Side-chain swaps in a nanobody modelled against a clostridial DUF3006 protein

The target is a DUF3006 domain-containing protein from Clostridia, and the sequence used may cover just one domain. Its site comprises a helical stretch toward the C-terminus, together with strands and loops from earlier in the chain.

Target sequence: MKSIDRFEGDIAIIDDDGKLYGMRRDMLPSDAAEGDIIAADEHGNITIQKEATDAWRLSLRQRLMLLSDESKRD

Starting binder, a 116-residue nanobody (VHH): QVQLQESGGGLVQAGGSLRLSCAASGNISGISVVGWYRQAPGKEREFVAGIDRHPTLYADSVKGRFTISRDNAKNTVYLQMNSLKPEDTAVYYCAALDSVTGRSYWGQGTQVTVSS

Folding the sequences together gives this model.
């Protein structure tokens, strides 16, 4: 699974299951943002996987809420 | 056994920037989620930002100003805080969740003070 780790000028840093590599920013859709999950379509075009991105963020929110609830007990 | 060590706190004028670091050591192979939390005087601890290997999440009050990132080579998670406001004054804590064991770990906190 690939996601956008961050932008550095004209380069997007891609996280491919923990391995980072650079890609030109102009190869991404103009609305691409840090944290978006990406995939190549059958033509090699990079697309934003919005549903997968939302699912991963929901899972992250749930886990961070568990940590938040624990912190209130202290 | 995981130890988390925050650093980078301090005194800064409003509009300024700070970068906090959360260095992890010990048996960190199961650590998947790292979060930053803060507690201002007289308030409950609140969520600031969190990161998994892929997605990030921010509290609404810090979106566009704060950026969470990680450096796997250094086992360190950063919180870049820009455009700081007096309302950001708090003790900042990092926390990590080990997804294999289900255990959570907390750092000791680092003070951030934003003066007007």
């Amino acid at each position: 699974m690939k996601s956008i780790d961050r932008f550095e000028g004209d380069i997007a840093i891609i996280d491919d299951d923990g391995k980072l590599y650079g890609m030109r920013r102009d190869m991404l859709p103009s609305d691409a943002a840090e944290g978006d999950i990406i995939a190549a379509d059958e033509h090699g075009n990079i697309t934003i996987q919005k549903e997968a991105t939302d699912a991963w963020r929901l899972s992250l929110r749930q886990r961070l809420m568990l940590l938040s609830d624990e912190s209130k007990r202290d | 056994q995981v130890q988390l060590q925050e650093s980078g706190g301090g005194l800064v004028q409003a509009g300024g920037s700070l970068r906090l670091s959360c260095a992890a050591s010990g048996n960190i192979s199961g650590i998947s989620v790292v979060g930053w939390y803060r507690q201002a005087p007289g308030k409950e601890r609140e969520f600031v930002a969190g990161i998994d290997r892929h997605p990030t999440l921010y509290a609404d009050s810090v979106k566009g100003r704060f950026t969470i990132s990680r450096d796997n080579a250094k086992n360190t998670v950063y919180l870049q805080m820009n455009s700081l406001k007096p309302e950001d004054t708090a003790v900042y804590y990092c926390a990590a969740l080990d997804s294999v064991t289900g255990r959570s770990y907390w750092g000791q906190g680092t003070q951030v003070t934003v003066s007007s």

All structures and binding outcomes here are computed, and none has been measured. Residues are numbered sequentially along each chain rather than by an antibody scheme. Every swap is made in the binder, on the best design so far, called the incumbent. The first incumbent is the starting design, which cannot be placed on the target with confidence.

Trial 1 makes p.Asp52Glu + p.Arg53Lys + p.Pro55Leu in CDR2, and the variant is predicted to gain affinity. A defined complex emerges. Binder Glu52 hydrogen-bonds to target Trp56, rests against Leu60 and forms a salt bridge with Arg63. Binder Lys53 lies along the same tryptophan, while binder Leu55 covers target Trp56, Arg57 and Leu60. Charge pairing beside a hydrophobic patch plausibly anchors the loop, although no swap can be credited alone. All three are carried forward.

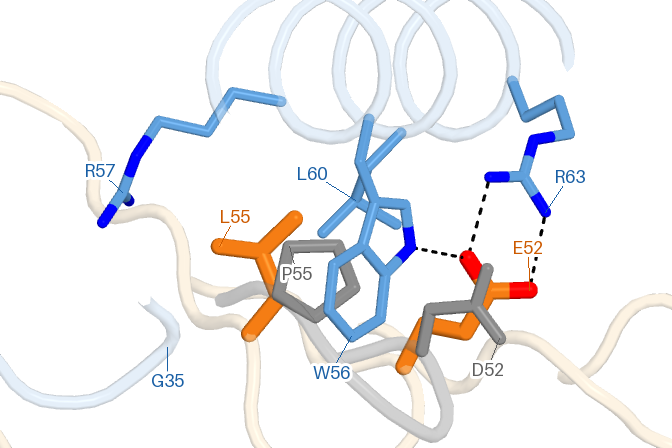
Close-up of p.Asp52Glu + p.Pro55Leu with target Gly35, Trp56, Arg57, Leu60 and Arg63, showing old side chains in gray, new ones in orange and target residues in blue. Throughout, dashed lines are the polar contacts of just the one model drawn; the text counts only contacts that most of the models share.

Trial 2 introduces p.Val34Ser into CDR1, and the modelled affinity is about conserved. Both side chains only graze target Leu64, so the valine probably has little hydrophobic contact to lose. The incumbent stays.

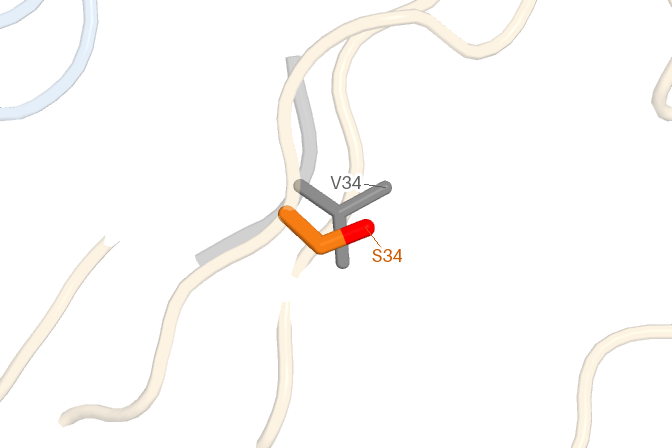
Close-up of p.Val34Ser, with no target residue near enough to draw.

In trial 3, p.Ala96Ser in CDR3 is expected to make the nanobody bind much as before. Serine, like alanine, just brushes target Leu67, and its hydroxyl finds no partner on the target. The swap is not kept.

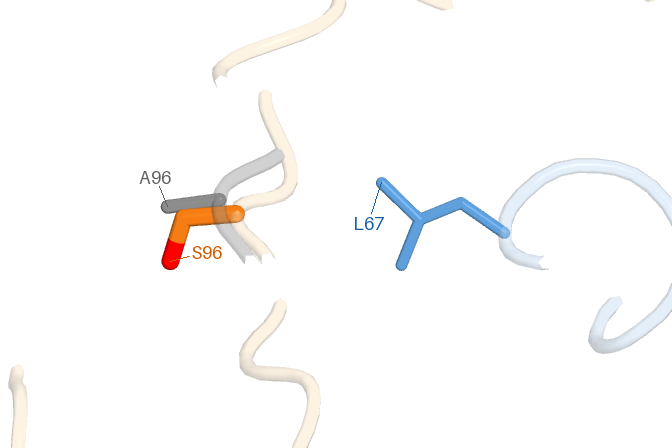
Close-up of p.Ala96Ser with target Leu67.

For trial 4, p.Gly35Ser + p.Leu57Arg + p.Ser104Thr, the model gives severely impaired binding and no reliable complex. In the incumbent, binder Gly35 skims target Leu64, binder Leu57 sits against target Leu60, Arg61 and Leu64, and binder Ser104 hydrogen-bonds to target Glu70. An arginine facing these leucines and a like charge is a plausible liability, but the effects cannot be separated. The set is dropped.

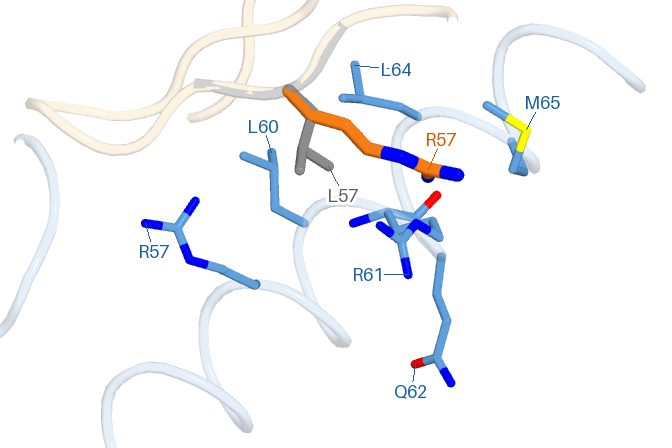
Close-up of p.Leu57Arg laid onto the earlier design's pose, with target Arg57, Leu60, Arg61, Gln62, Leu64 and Met65.

With p.Glu52Asp + p.Lys53His + p.Val100Ile applied in trial 5, predicted binding is reduced. The placement becomes uncertain, and the incumbent stands. Binder Val100 has no consistent target contact, whereas binder Glu52 and Lys53 both engage target Trp56. The shorter aspartate may be unable to span that ring and target Arg63, though histidine could also contribute.

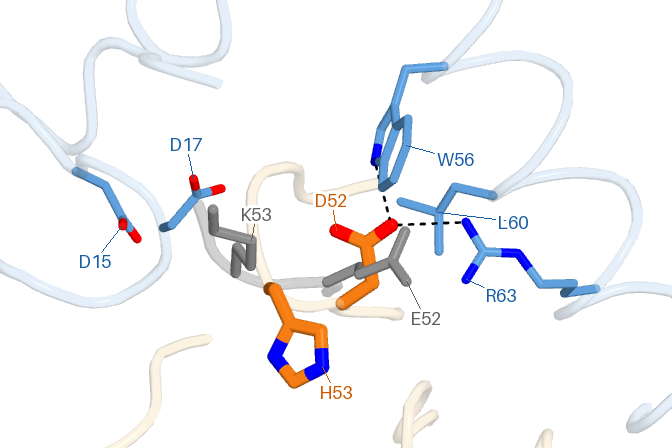
Close-up of p.Glu52Asp + p.Lys53His with target Asp15, Asp17, Trp56, Leu60 and Arg63.

Versus the incumbent, the trial 6 variant, p.Val34Arg + p.Glu52Met, is predicted to be the weaker binder. It has no dependable pose and is set aside. Methionine has roughly the reach of glutamate but cannot form the salt bridge to target Arg63. The arginine also puts bulk and charge close to target Leu64, so either swap may be responsible.

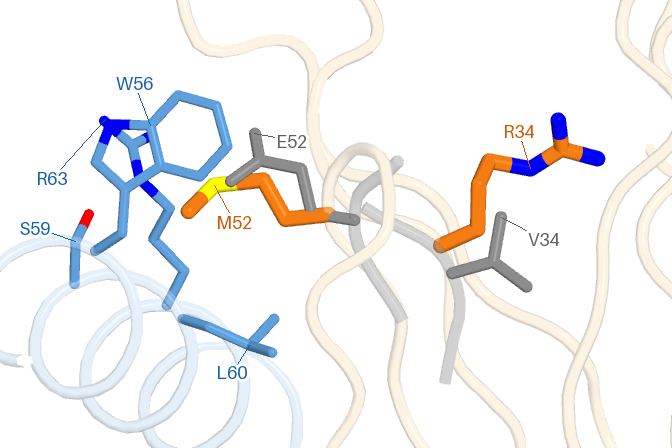
Close-up of p.Glu52Met + p.Val34Arg with target Trp56, Ser59, Leu60 and Arg63.

Trial 7 tests p.Leu55Glu alone, and the variant is expected to lose much of its affinity. Leucine contacts target Trp56, Arg57 and Leu60, while the glutamate variant fails to settle into a credible complex. Despite the nearby arginine, this patch seems to favor a nonpolar partner over a carboxylate that is costly to bury. Leucine stays.

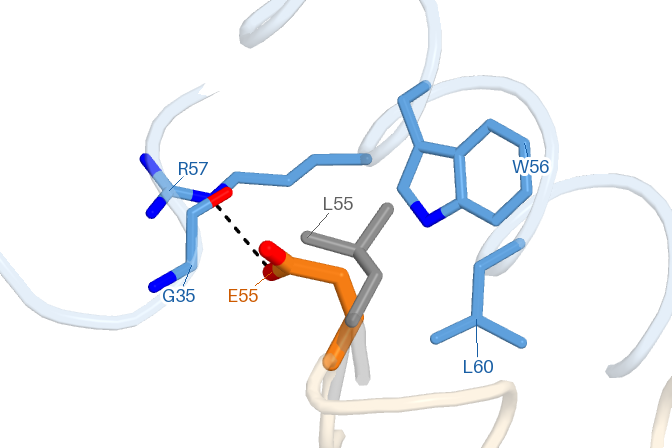
Close-up of p.Leu55Glu with target Gly35, Trp56, Arg57 and Leu60.

Introduced in trial 8, p.Leu55Gly leaves the computed affinity heavily compromised. The pose is again unresolved, and the swap is rejected. Glycine adds no charge, but it removes the side chain covering the target Trp56 patch and may loosen the loop. Together with the glutamate result, this suggests that the leucine's hydrophobic bulk is itself valuable.

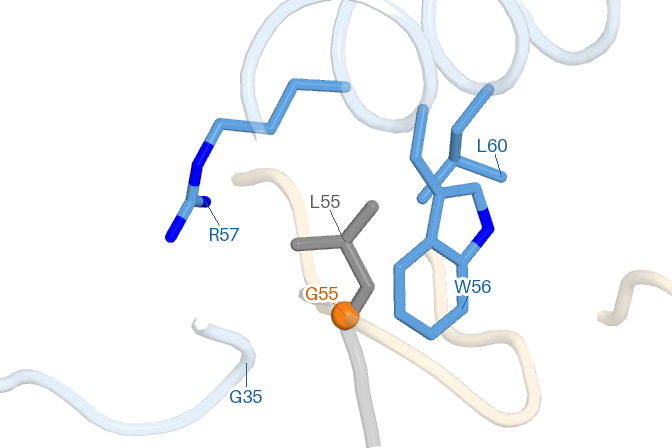
Close-up of p.Leu55Gly laid onto the earlier design's pose, with target Gly35, Trp56, Arg57 and Leu60.

In trial 9, p.Ser32Tyr + p.Gly35Ala + p.Glu52Gly is modelled as making the nanobody bind worse. No trustworthy placement remains, and none of the swaps is kept. Binder Ser32 and Gly35 make only glancing contact with target Arg63 and Leu64, respectively. Removing the glutamate that links target Trp56 and Arg63 is a likely cost, though added bulk at the other positions may matter too.

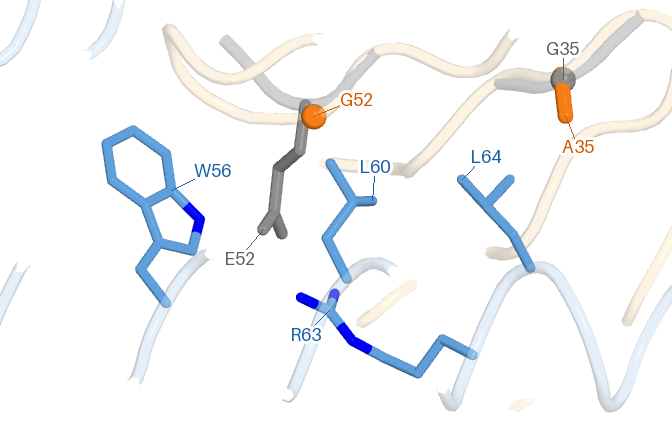
Close-up of p.Glu52Gly + p.Gly35Ala laid onto the earlier design's pose, with target Trp56, Leu60, Arg63 and Leu64.

The prediction for trial 10, p.His54Arg + p.Tyr58Leu in CDR2, is improved binding. Binder His54 contacts target Ile4 and hydrogen-bonds to Asp5. Arginine instead forms a salt bridge with target Asp5, hydrogen-bonds to its backbone and reaches Glu34, at the price of approaching the like charge of Arg6. Binder position 58 has no persistent contact with either side chain, and binder Leu57 slips off target Leu60. The new charge pair is the likelier source of the gain, although it is not isolated. Both swaps join the incumbent.

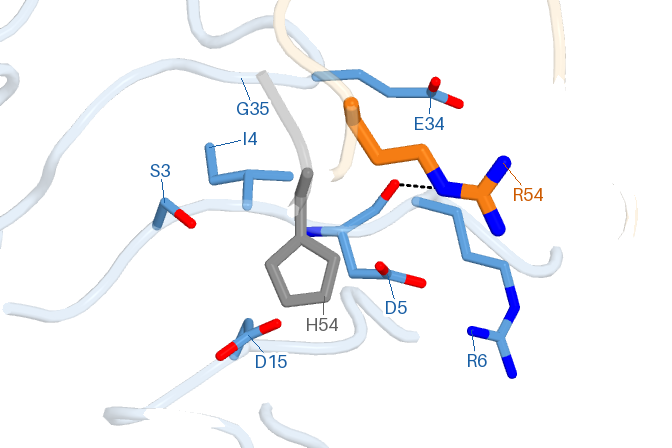
Close-up of p.His54Arg with target Ser3, Ile4, Asp5, Arg6, Asp15, Glu34 and Gly35.

With p.Gly35His + p.Leu97Tyr applied in trial 11, binding is expected to be sharply reduced. The complex is no longer well defined, and the incumbent is retained. Binder Gly35 lies near target Leu64, and binder Leu97 leans on target Arg63. Rings at these positions may crowd the helix or disturb the nanobody itself.

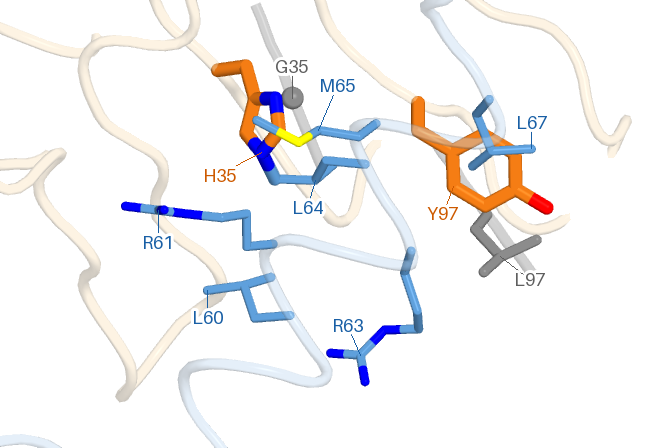
Close-up of p.Gly35His + p.Leu97Tyr with target Leu60, Arg61, Arg63, Leu64, Met65 and Leu67.

Against the incumbent, the trial 12 variant, p.Ser104Gly in CDR3, is predicted to be the stronger binder. The serine's hydrogen bond to target Glu70 disappears, and glycine only skims target Leu67. Elsewhere, binder Arg45 gains a hydrogen bond to target Ser71, binder Leu55 meets target Gly35, and binder Ala95 meets target Leu67, while binder Leu57 leaves target Leu64. Removing the side chain may let the nanobody reseat along the helix, outweighing the lost bond. The swap is carried forward.

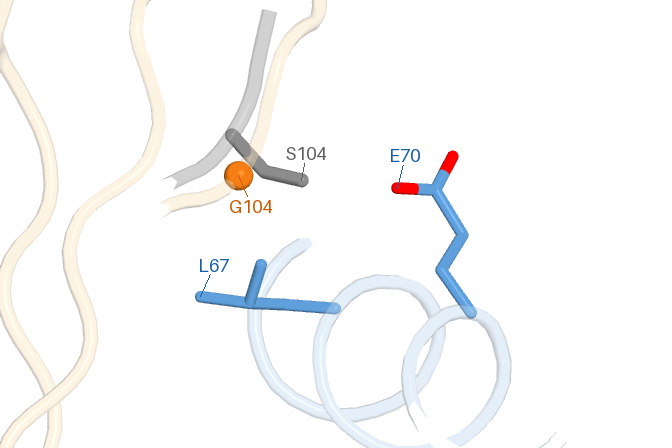
Close-up of p.Ser104Gly with target Leu67 and Glu70.

Trial 13 combines p.Glu52Asp + p.Ala96Leu + p.Leu97Pro, and the variant is predicted to suffer a large loss of affinity. It cannot be positioned reliably and is discarded. Aspartate again shortens the side chain serving target Trp56, Leu60 and Arg63. Leucine adds bulk near target Leu67, and proline replaces a contact with target Arg63 while constraining CDR3. Any of these could contribute.

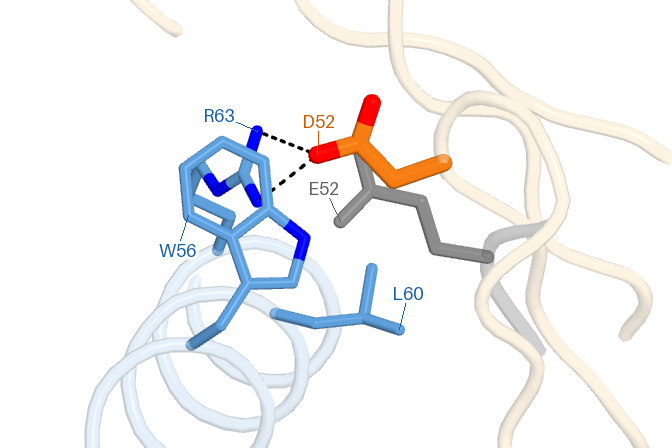
Close-up of p.Glu52Asp with target Trp56, Leu60 and Arg63.

Introduced into CDR2 in trial 14, p.Thr56Ile lowers the modelled affinity. Threonine has only marginal contact with target Arg57, whereas the isoleucine's backbone hydrogen-bonds to it. The contacts do not explain the decline. Threonine stays.

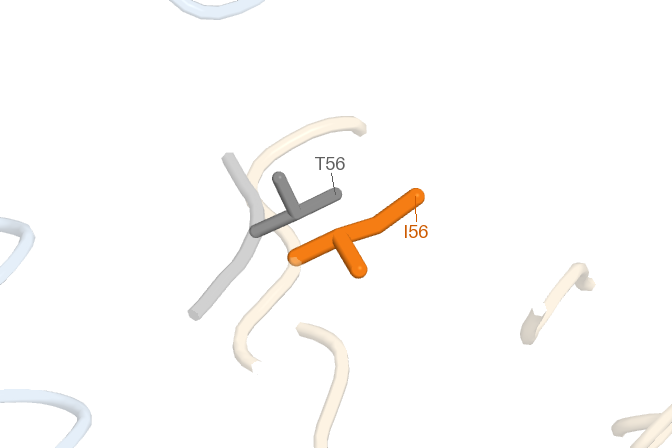
Close-up of p.Thr56Ile, with no target residue near enough to draw.

In trial 15, p.Lys53Arg + p.Leu55Val is expected to make the nanobody bind far worse. In the incumbent, binder Lys53 forms a salt bridge with target Asp15. Arginine keeps the contact with target Trp56 but pairs with Asp17 instead and hydrogen-bonds to the Met1 backbone. The smaller valine retains target Trp56, Arg57 and Leu60 but misses Gly35. Binder Arg54 also leaves target Glu34 and Arg6, and binder Arg45 loses its bond to target Ser71. These conservative swaps together appear to shift the interface, and neither is kept.

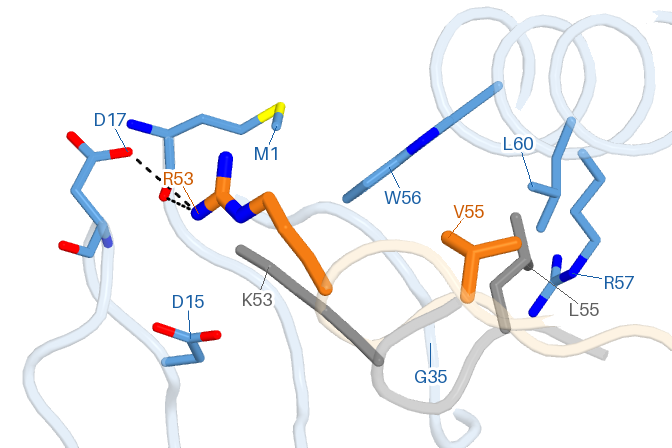
Close-up of p.Lys53Arg + p.Leu55Val with target Met1, Asp15, Asp17, Gly35, Trp56, Arg57 and Leu60.

For trial 16, p.Val34Ser + p.Leu55Ile + p.Leu57Asp, the model gives impaired binding. Serine, neutral on its own earlier, still grazes target Leu64. Aspartate gains a salt bridge with target Arg61 but gives up the leucine's contact with target Arg57. Isoleucine loses target Leu60, as does binder Glu52, and binder Arg45 loses its bond to target Ser71. The new charge pair apparently fails to offset these losses, and the incumbent holds.

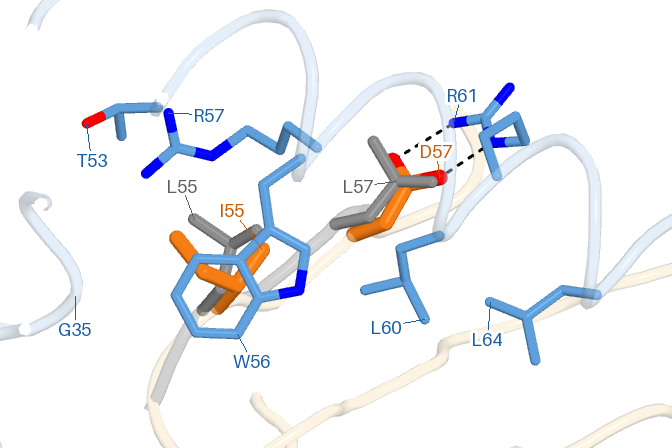
Close-up of p.Leu55Ile + p.Leu57Asp with target Gly35, Thr53, Trp56, Arg57, Leu60, Arg61 and Leu64.

With p.Leu57Thr applied in trial 17, predicted binding is enhanced. Leucine rests against target Arg57 and Arg61, while threonine contacts target Arg57 and Leu60 and hydrogen-bonds to Arg61. The framework also engages further: binder Tyr37 meets target Leu64, binder Phe47 meets target Arg61, and binder Arg45 bonds to the backbone of target Ser68. Binder Leu55 and Ala95 lose target Leu60 and Leu67, respectively. A compact side chain with both a methyl and a hydroxyl seems to suit this mixed surface. The swap enters the incumbent.

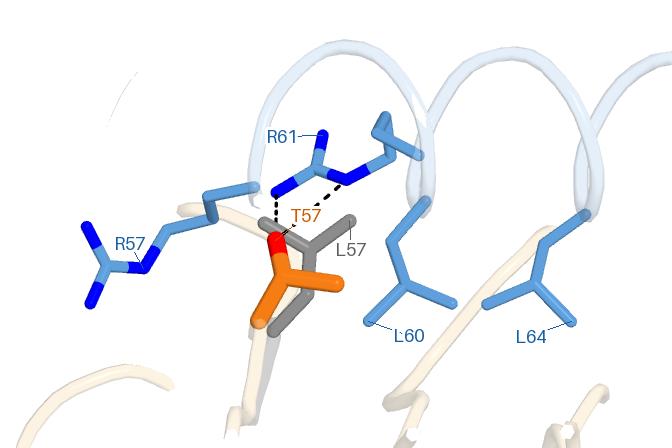
Close-up of p.Leu57Thr with target Arg57, Leu60, Arg61 and Leu64.

Versus the incumbent, the trial 18 variant, p.Arg54Leu, is predicted to be a much weaker binder. Leucine touches target Asp5 and Asp15 but loses the arginine's salt bridge and hydrogen bond to Asp5, along with its Glu34 contact. Binder Arg45, Lys53 and Leu58 also lose contacts with target Ser68, Asp15 and Arg61, respectively. Binder Leu55 and Ala95 regain their leucine partners, evidently without compensating. This single swap suggests that the acidic patch favors a positive hydrogen-bond donor. Arginine stays.

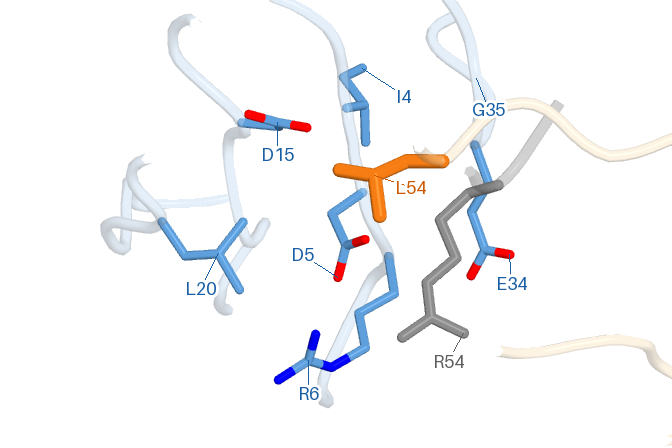
Close-up of p.Arg54Leu with target Ile4, Asp5, Arg6, Asp15, Leu20, Glu34 and Gly35.

The best design overall comes from trial 17 and carries p.Asp52Glu + p.Arg53Lys + p.His54Arg + p.Pro55Leu + p.Leu57Thr + p.Tyr58Leu + p.Ser104Gly. It is predicted to bind far better than the start, with a confidently modelled interface.

Final sequence: QVQLQESGGGLVQAGGSLRLSCAASGNISGISVVGWYRQAPGKEREFVAGIEKRLTTLADSVKGRFTISRDNAKNTVYLQMNSLKPEDTAVYYCAALDSVTGRGYWGQGTQVTVSS

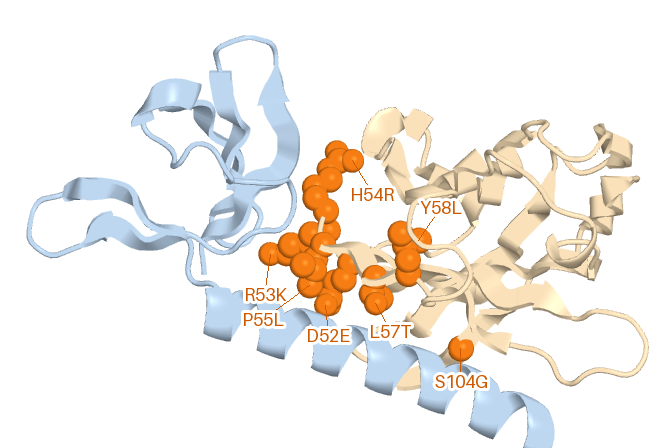
The whole final complex, with the target in pale blue, the binder in pale orange and side chains that differ from the start as orange spheres.

The predictions favor a binder whose CDR2 spans the target's helix and the acidic patch beside it. At binder position 52 they favor glutamate, which links target Trp56 and Arg63, although every alternative comes with other swaps. Lysine at binder position 53, also never isolated, pairs with target Asp15, and arginine at 54 pairs with target Asp5. Binder position 55 favors leucine against target Gly35, Trp56 and Arg57. Threonine is preferred at binder position 56, for unclear reasons, and at 57, where it bonds to target Arg61. Glycine at binder position 104 appears to help the nanobody seat.

Unchanged residues, none of them tested, carry the rest of the modelled interface. Binder Val33, Tyr37, Phe47 and Trp106 provide nonpolar and aromatic cover for target Leu60, Leu64, Met65 and Leu67. Binder Arg45 hydrogen-bonds to target Ser68 and Ser71, and binder Glu44 pairs with target Lys72. Serine is tolerated without predicted benefit at binder positions 34 and 96.

The clearest swaps to avoid in the binder are glutamate or glycine at 55, leucine at 54 and isoleucine at 56. Replacing binder Glu52, Lys53, Gly35 or Leu97, or placing a charge at 57, is disfavored on the weaker evidence of combined swaps. Overall, the predictions favor positive charge toward the target's aspartates, a long acidic side chain toward its Arg63, and closely fitted hydrophobic groups along its helix.